Engineer: The target is a STAS domain-containing protein from Wolinella succinogenes, possibly a single domain of it: MFVFIPSKTKGKKVMEIELTRRGSDVLAEISGVIKGNVDSEKFKKAIDECGEITRLEIIIKESFSITSTIIGYLNKKSAIKKVRVLLSIRDKRLYDLLDELNLLESFNVTLIQ

The starting design is a 66-residue minibinder: DDAIERYAAELYREGESDLFYFAAQVMSRPGRRKIRRLEELIRAVERGELTPEEAADAFLEFLASR

Predicted structure:
């Protein structure tokens, strides 16, 4: 009798982005895990293709991590482009990381259930 | 601190503006442990052991591991 041993039981989902646009207000719903350069470029391209944005709401549904490039991109949008960034996060570890970076106020971060 | 500031300015001049704004955020609330770690990572970039993005992401991992 062969014993089945699962190879990787803790899988990371590929990051996907669903955009909803109303004029210059953009909602980005992110599923999966934000892990590396490919994810950062996918995110930036999706947001850049929306054109003018005055309000950018981002919901990170499950990722426990984020890239430095995405943080810097959002910080540039908020500080220089005057885009109002709102960030909703389900994973407490990611919320605490953003708190450590002093970004909770800048990104209007909310921990959601 | 001075090494980190020079590195950030170089990132901006080279068109790495996203990483420049990340570095600026880290510098807004410096701590001795954070500064020491970031300097180690910058030296690794200077030695060709890491890219700037890899160094910045390693710094995020350091913060998350507390």
């Amino acid at each position: 009798m062969f014993v089945f041993i699962p190879s990787k039981t803790k899988g990371k989902k590929v990051m996907e982005i669903e955009l909803t646009r109303r004029g210059s207000d953009v909602l980005a719903e992110i599923s999966g895990v934000i892990k590396g350069n490919v994810d950062s470029e996918k995110f930036k391209k999706a947001i850049d293709e929306c054109g003018e944005i005055t309000r950018l709401e981002i919901i990170i549904k499950e990722s426990f991590s984020i890239t430095s490039t995405i943080i810097g991109y959002l910080n540039k949008k908020s500080a220089i482009k005057k885009v109002r960034v709102l960030l909703s996060i389900r994973d407490k570890r990611l919320y605490d990381l953003l708190d450590e970076l002093n970004l909770l106020e800048s990104f209007n971060v909310t921990l959601i259930q | 601190d001075d090494a980190i500031e020079r590195y950030a300015a170089e990132l901006y001049r080279e068109g790495e503006s996203d990483l420049f704004y990340f570095a600026a955020q880290v510098m807004s609330r410096p701590g001795r442990r954070k500064i020491r770690r970031l300097e180690e990572l910058i030296r690794a970039v200077e030695r060709g052991e890491l890219t700037p993005e890899e160094a910045a992401d390693a710094f995020l991992e350091f913060l998350a591991s507390r």

Where do they meet?

Analyst: Binder helices 2 and 4 lie against a mostly helical site. The target offers hydrophobic Ile71, Leu97, Leu101 and Leu103, polar Ser68, Thr69 and Asn75, and charged Lys44, Lys76 and Glu100. Every structure and outcome here comes from computation, with no assay behind it.

Engineer: The first step is E46Q, in binder helix 3, where Glu46 has no lasting contact with the target. What happens?

Analyst: It ranks higher and becomes the parent sequence, the best design so far, on which new substitutions are made. Gln46 also stays clear of the target, so contacts don't explain the gain from removing this negative charge.

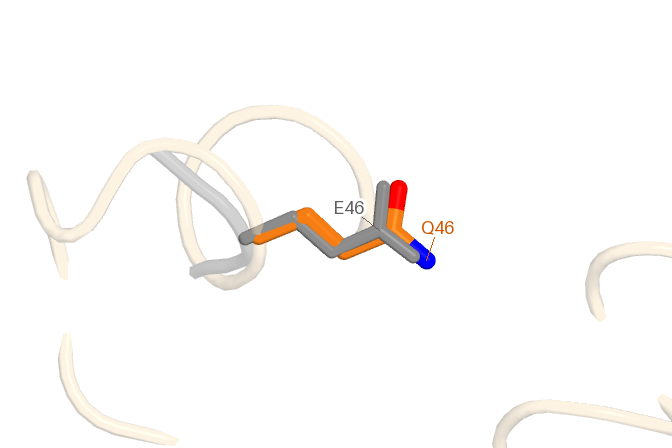
E46Q, with the old side chain gray and the new one orange; target residues, blue in close-ups, are too distant to appear. Dashes in these pictures mark polar contacts in a single prediction; the description keeps to bonds found in a majority of the models.

Engineer: Next is D18A+D57L+L63S. Binder Asp18 forms salt bridges with target Lys44 and Lys76, Asp57 hydrogen-bonds to target Ser68, and Leu63 rests on target Leu97 and Leu101.

Analyst: This is predicted to be severely damaging, and the parent sequence stays. The binder can't be placed reliably, so there are no new contacts to read. Lost charge pairing, hydrogen bonding and hydrophobic packing could each contribute.

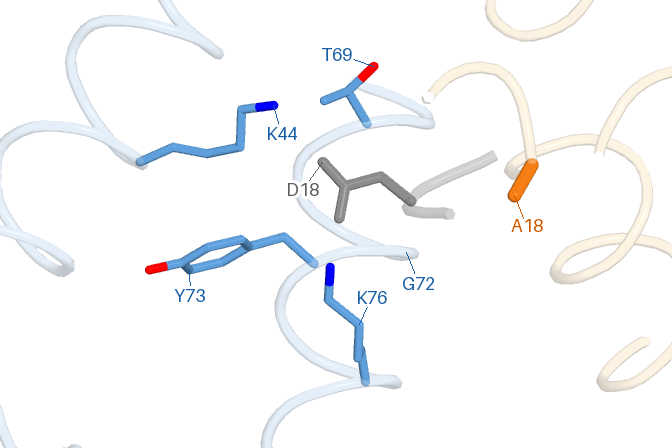
D18A, overlaid on the earlier pose, with target Lys44, Thr69, Tyr73 and Lys76.

Engineer: What about D2E+P30A? Binder Asp2 is in helix 1 and Pro30 in a loop, and neither engages the target.

Analyst: The calculation strongly disfavors the pair, again leaving the placement uncertain. Contacts offer no explanation. Proline restricts the backbone and may help shape the loop, but its effect can't be separated from that of D2E.

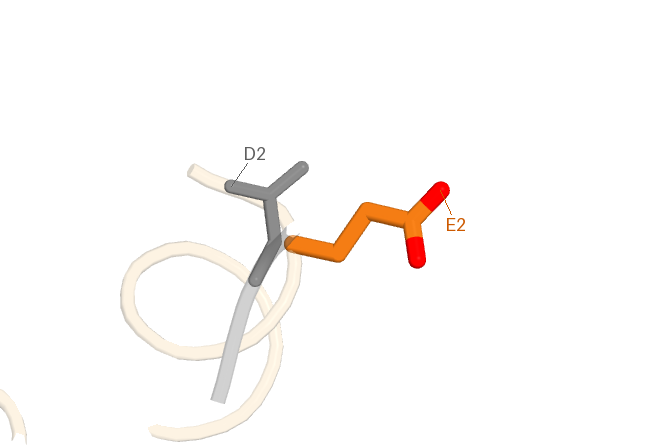
D2E, with no target residue near enough to draw.

Engineer: Then R29K+K34Q+A64Q. The binder's loop residue Arg29 grazes target Asp99. Lys34, in helix 3, bonds to the carboxylate and backbone of target Glu100, and Ala64, in helix 4, just reaches target Leu97.

Analyst: The modelled interface improves greatly, and all three enter the parent sequence. Lys29 leans on target Asn102, and Gln34 hydrogen-bonds to target Glu100. Gln64 lies against target Leu97 and hydrogen-bonds to the backbone of target Phe64. Glutamine plausibly spans a gap that alanine cannot, though the credit belongs to the set.

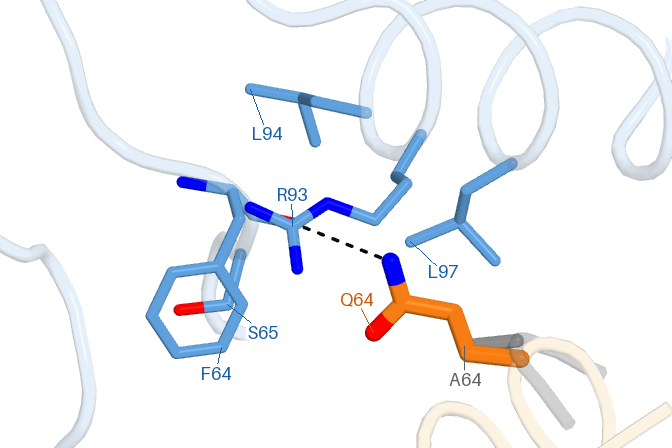
A64Q beside target Phe64, Ser65, Arg93, Leu94 and Leu97.

Engineer: R66G changes the binder's terminal residue, which makes a salt bridge with target Glu100. How does it fare?

Analyst: It ranks far lower, so Arg66 stays. Gly66 holds no stable contact. The likely cost is the loss of a positive charge beside the acidic edge of the site, perhaps along with a floppier chain end.

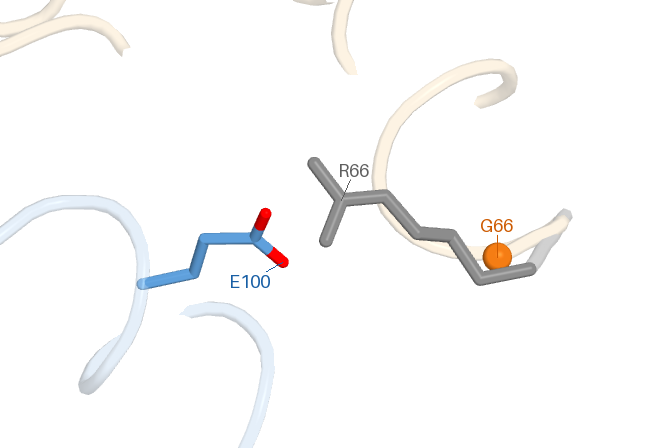
R66G beside target Glu100.

Engineer: S17E+Y21F+Q25H lies along binder helix 2. Ser17 hydrogen-bonds to target Lys76. Tyr21 covers target Gly72, Lys76 and Ile80, with a backbone hydrogen bond to Asn75. Gln25 bonds to target Asn75 and the backbones of Leu101 and Asn102, and touches Leu103.

Analyst: The combination is computed to be very unfavorable and is dropped. Glu17 gains a salt bridge to target Lys76 and Phe21 keeps the ring packing, but the bonds to target Asn75 and Asn102 disappear. That loss may be responsible, although this step isolates no substitution.

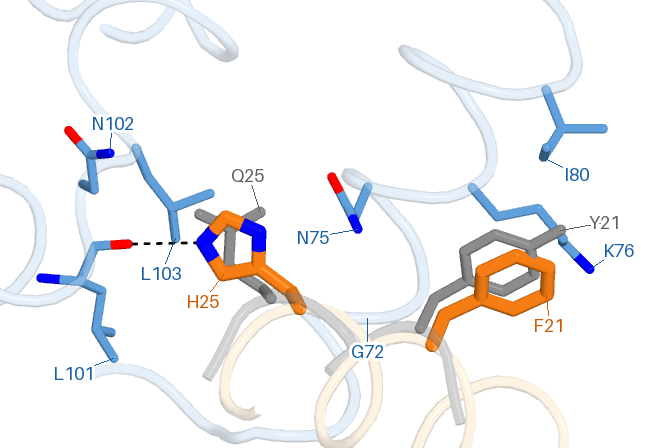
Y21F and Q25H with target Gly72, Asn75, Lys76, Ile80 and Leu101 to Leu103.

Engineer: And Q25H alone, replacing the amide that links target Asn75, Leu101 and Asn102?

Analyst: The modelled interface deteriorates sharply. His25 keeps the bond to the target's Leu101 backbone, but merely rests against Asn75 and loses Asn102. Binder Tyr21 also loses its bond to target Asn75. A rigid imidazole probably can't put a donor and an acceptor where glutamine does.

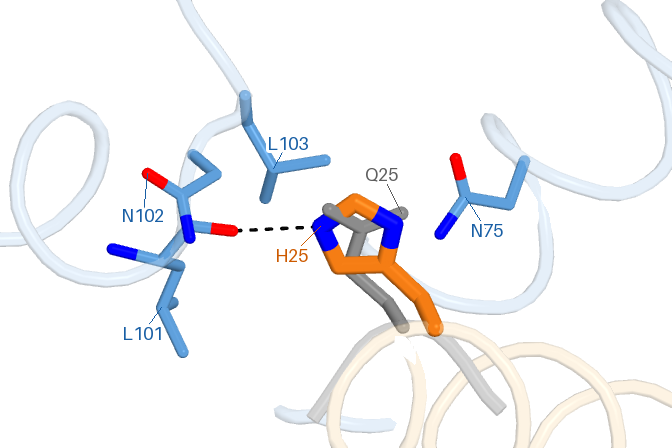
Q25H among target Asn75, Leu101, Asn102 and Leu103.

Engineer: S17E+S28R is also in helix 2. Binder Ser17 has its hydrogen bond to target Lys76, while Ser28 has no regular partner.

Analyst: This is predicted to be advantageous, and both join the parent sequence. Glu17 lies along target Lys76 and forms a salt bridge with it, while Arg28 only brushes target Ser106. The charge pair is the more obvious explanation, but Arg28 may contribute.

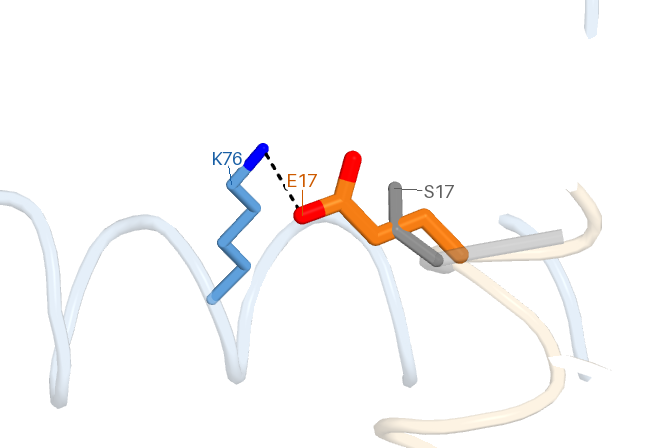
S17E beside target Lys76.

Engineer: Now F20Y+Y21F. Binder Phe20 sits outside the interface, and Tyr21 spans target Gly72, Lys76 and Ile80 and bonds to Asn75.

Analyst: The pair is predicted to be tolerated, ranking about level, so the parent sequence is unchanged. Tyr20 finds no partner. Phe21 keeps the packing without the bond to target Asn75, and binder Glu17 loses its packing against target Lys76. In this setting, the aromatic ring seems to do most of the work at position 21.

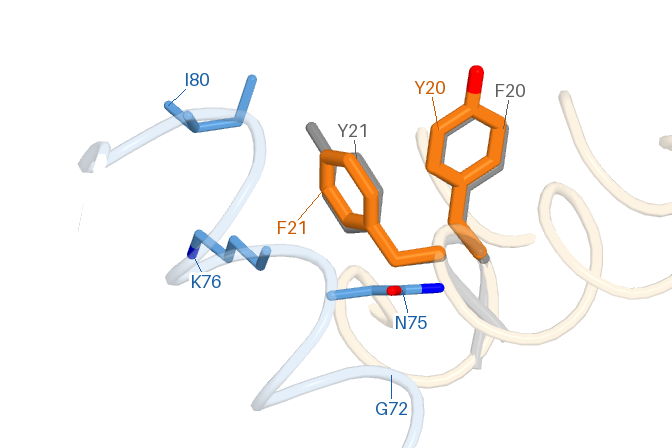
Y21F and F20Y with target Gly72, Asn75, Lys76 and Ile80.

Engineer: What of Q25H+K29R? Binder Gln25 has its usual hydrogen bonds, and Lys29 now only skims target Asn102.

Analyst: It is heavily disfavored by the calculation. Arg29 is as peripheral as the lysine, while His25 again lacks the bonds to target Asn75 and Asn102. Given its effect alone, the histidine is the probable cause.

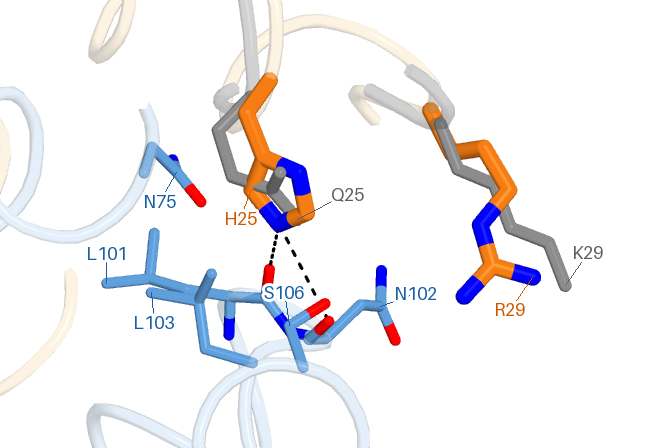
Q25H and K29R near target Asn75, Leu101 to Leu103, and Ser106.

Engineer: D57F is in binder helix 4. Asp57 sits against target Thr67 and hydrogen-bonds to both the side chain and backbone of Ser68.

Analyst: That ranks much lower, with no trustworthy arrangement of the complex. A small carboxylate suits the hydroxyl and exposed backbone at the start of a target helix. Phenylalanine can't accept those hydrogen bonds, and its bulk may crowd the spot.

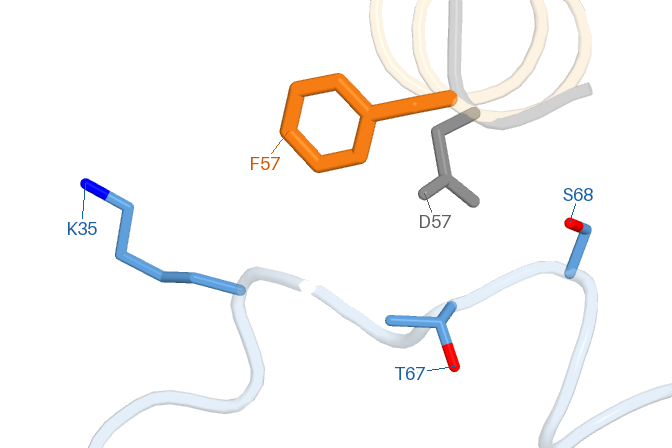
D57F with target Lys35, Thr67 and Ser68.

Engineer: Consider D18S+Y21F+L63F. Binder Asp18 pairs with target Lys44 and touches Thr69 and Tyr73. Tyr21 lies over target Gly72, Lys76 and Ile80, and Leu63 meets target Leu97, Glu100 and Leu101.

Analyst: The set is predicted to be highly damaging, and no dependable pose emerges. Since Y21F is tolerated alongside F20Y, suspicion falls on the lost charge at 18 or the bulkier ring at 63. Neither is tested alone.

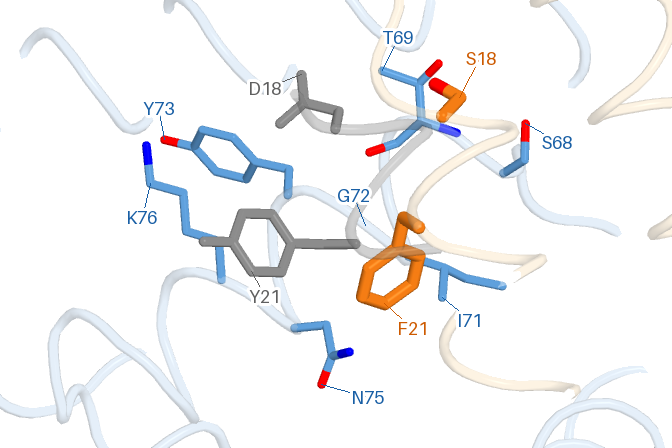
Y21F and D18S, overlaid on the earlier pose, with target residues including Thr69, Tyr73, Asn75 and Lys76.

Engineer: E17L+Y21F changes two binder neighbors of target Lys76, the glutamate that pairs with it and the tyrosine that lies against it. What follows?

Analyst: The modelled interface deteriorates markedly. Leu17 makes no lasting contact, and Phe21 now meets target Asn75 and Leu103 instead of its usual patch. Losing the salt bridge may let helix 2 shift, possibly more easily without the tyrosine hydroxyl.

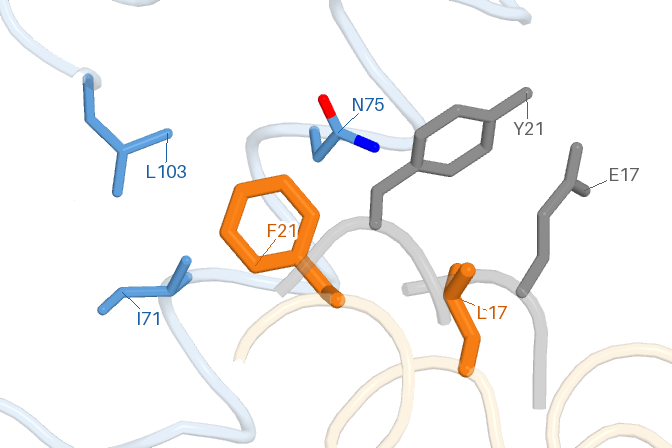
Y21F and E17L, with the old binder overlaid on the new pose, near target Ile71, Asn75 and Leu103.

Engineer: Q25H comes up alone on the current parent sequence, where Gln25 still bridges target Asn75, Leu101 and Asn102.

Analyst: It is again computed to be strongly unfavorable. His25 touches target Asn75 and Leu103 but bonds only to the Leu101 backbone. Binder Leu60 gains contact with target Leu101, apparently too little to compensate.

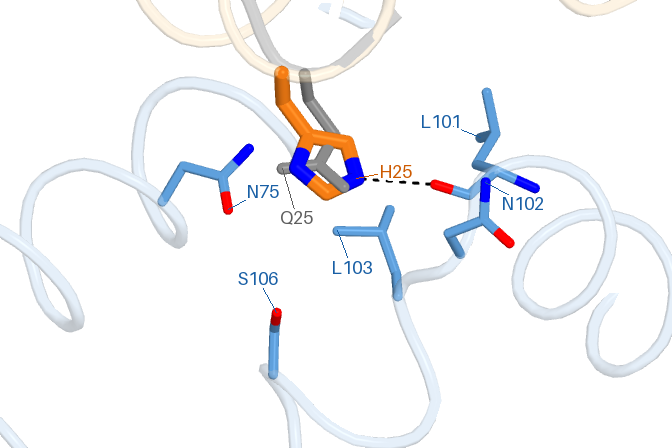
Q25H with target Asn75, Leu101 to Leu103, and Ser106.

Engineer: And Y21F+Q25H? Both original binder residues hydrogen-bond to target Asn75.

Analyst: The variant ranks far lower. Neither replacement bonds to Asn75, though Phe21 keeps its usual packing and His25 its bond to target Leu101. Binder Leu60 again reaches that leucine, while Glu17 stops packing against target Lys76. Q25H is probably enough to account for the drop.

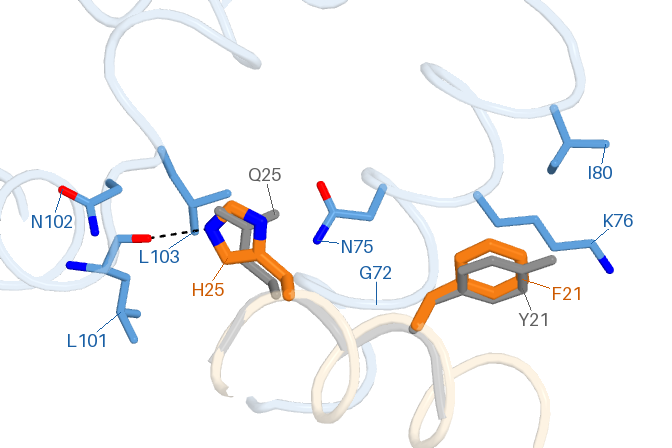
Y21F and Q25H facing target Gly72, Asn75, Lys76, Ile80 and Leu101 to Leu103.

Engineer: Q25M puts a flexible, nonpolar side chain of similar length in place of the amide bonded to target Asn75, Leu101 and Asn102.

Analyst: The calculation disfavors it by a wide margin. Met25 fits against target Asn75 and Leu103 but makes none of the hydrogen bonds. This suggests that filling the space is insufficient, because the target's polar groups need partners.

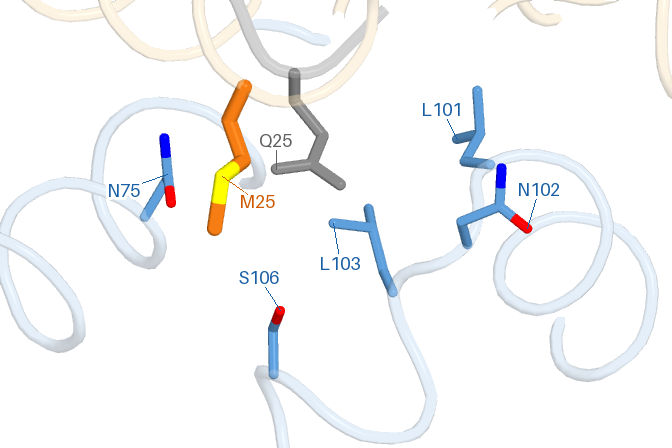
Q25M among target Asn75, Leu101 to Leu103, and Ser106.

Engineer: What about Q25W+Q34H? Binder Gln25 holds the same network, and Gln34 now makes only glancing contact with target Glu100.

Analyst: This is computed to be unfavorable, though less severely, and isn't kept. Trp25 rests on target Asn75 without hydrogen bonds, and His34 remains marginal. Binder Pro30 and Leu60 gain contact with target Leu101, and binder Arg33 forms a salt bridge with target Glu100. These gains may partly offset the lost network.

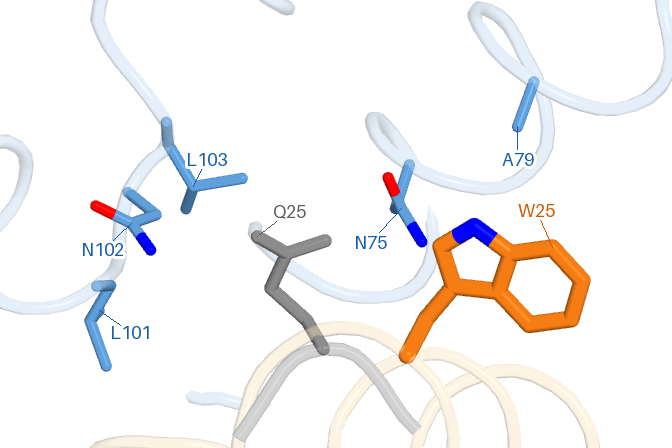
Q25W with target Asn75, Ala79 and Leu101 to Leu103.

Engineer: Which design comes out best overall?

Analyst: The one carrying S17E+S28R+R29K+K34Q+E46Q+A64Q. It ranks far above the start, and its interface is predicted with confidence: DDAIERYAAELYREGEEDLFYFAAQVMRKPGRRQIRRLEELIRAVQRGELTPEEAADAFLEFLQSR

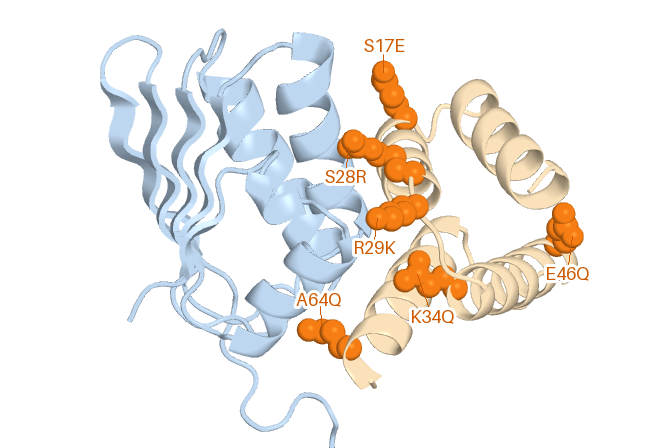
The final complex, with the target pale blue, the binder pale orange and side chains that differ from the start as orange spheres.

Engineer: So what does this target want from a binder?

Analyst: The predictions favor two helices that combine hydrophobic packing with well-placed polar groups. On helix 2, the clearest preference is Gln25, whose amide links target Asn75 to the backbone of Leu101 and Asn102. An aromatic ring at binder position 21 covers target Gly72, Lys76 and Ile80, while acidic residues at 17 and 18 complement target Lys76 and Lys44.

On helix 4, they favor Asp57 against target Ser68. Binder Leu63 covers target Leu97 and Leu101, and Gln64 reaches the backbone of target Phe64, although the evidence for these, as for 17, 18 and 21, comes from combined substitutions. Binder Phe22 and Leu60 meet target Ile71, and Glu53 bonds to target Thr69, but none of them is varied.

The calculations argue against histidine, methionine or probably tryptophan at 25, a bulky hydrophobe at 57, and removing the acids facing the target's lysines. They also call for care outside the main contacts: Arg66 isn't among those of the final design, yet replacing it with glycine is predicted to be very costly, as is D2E+P30A.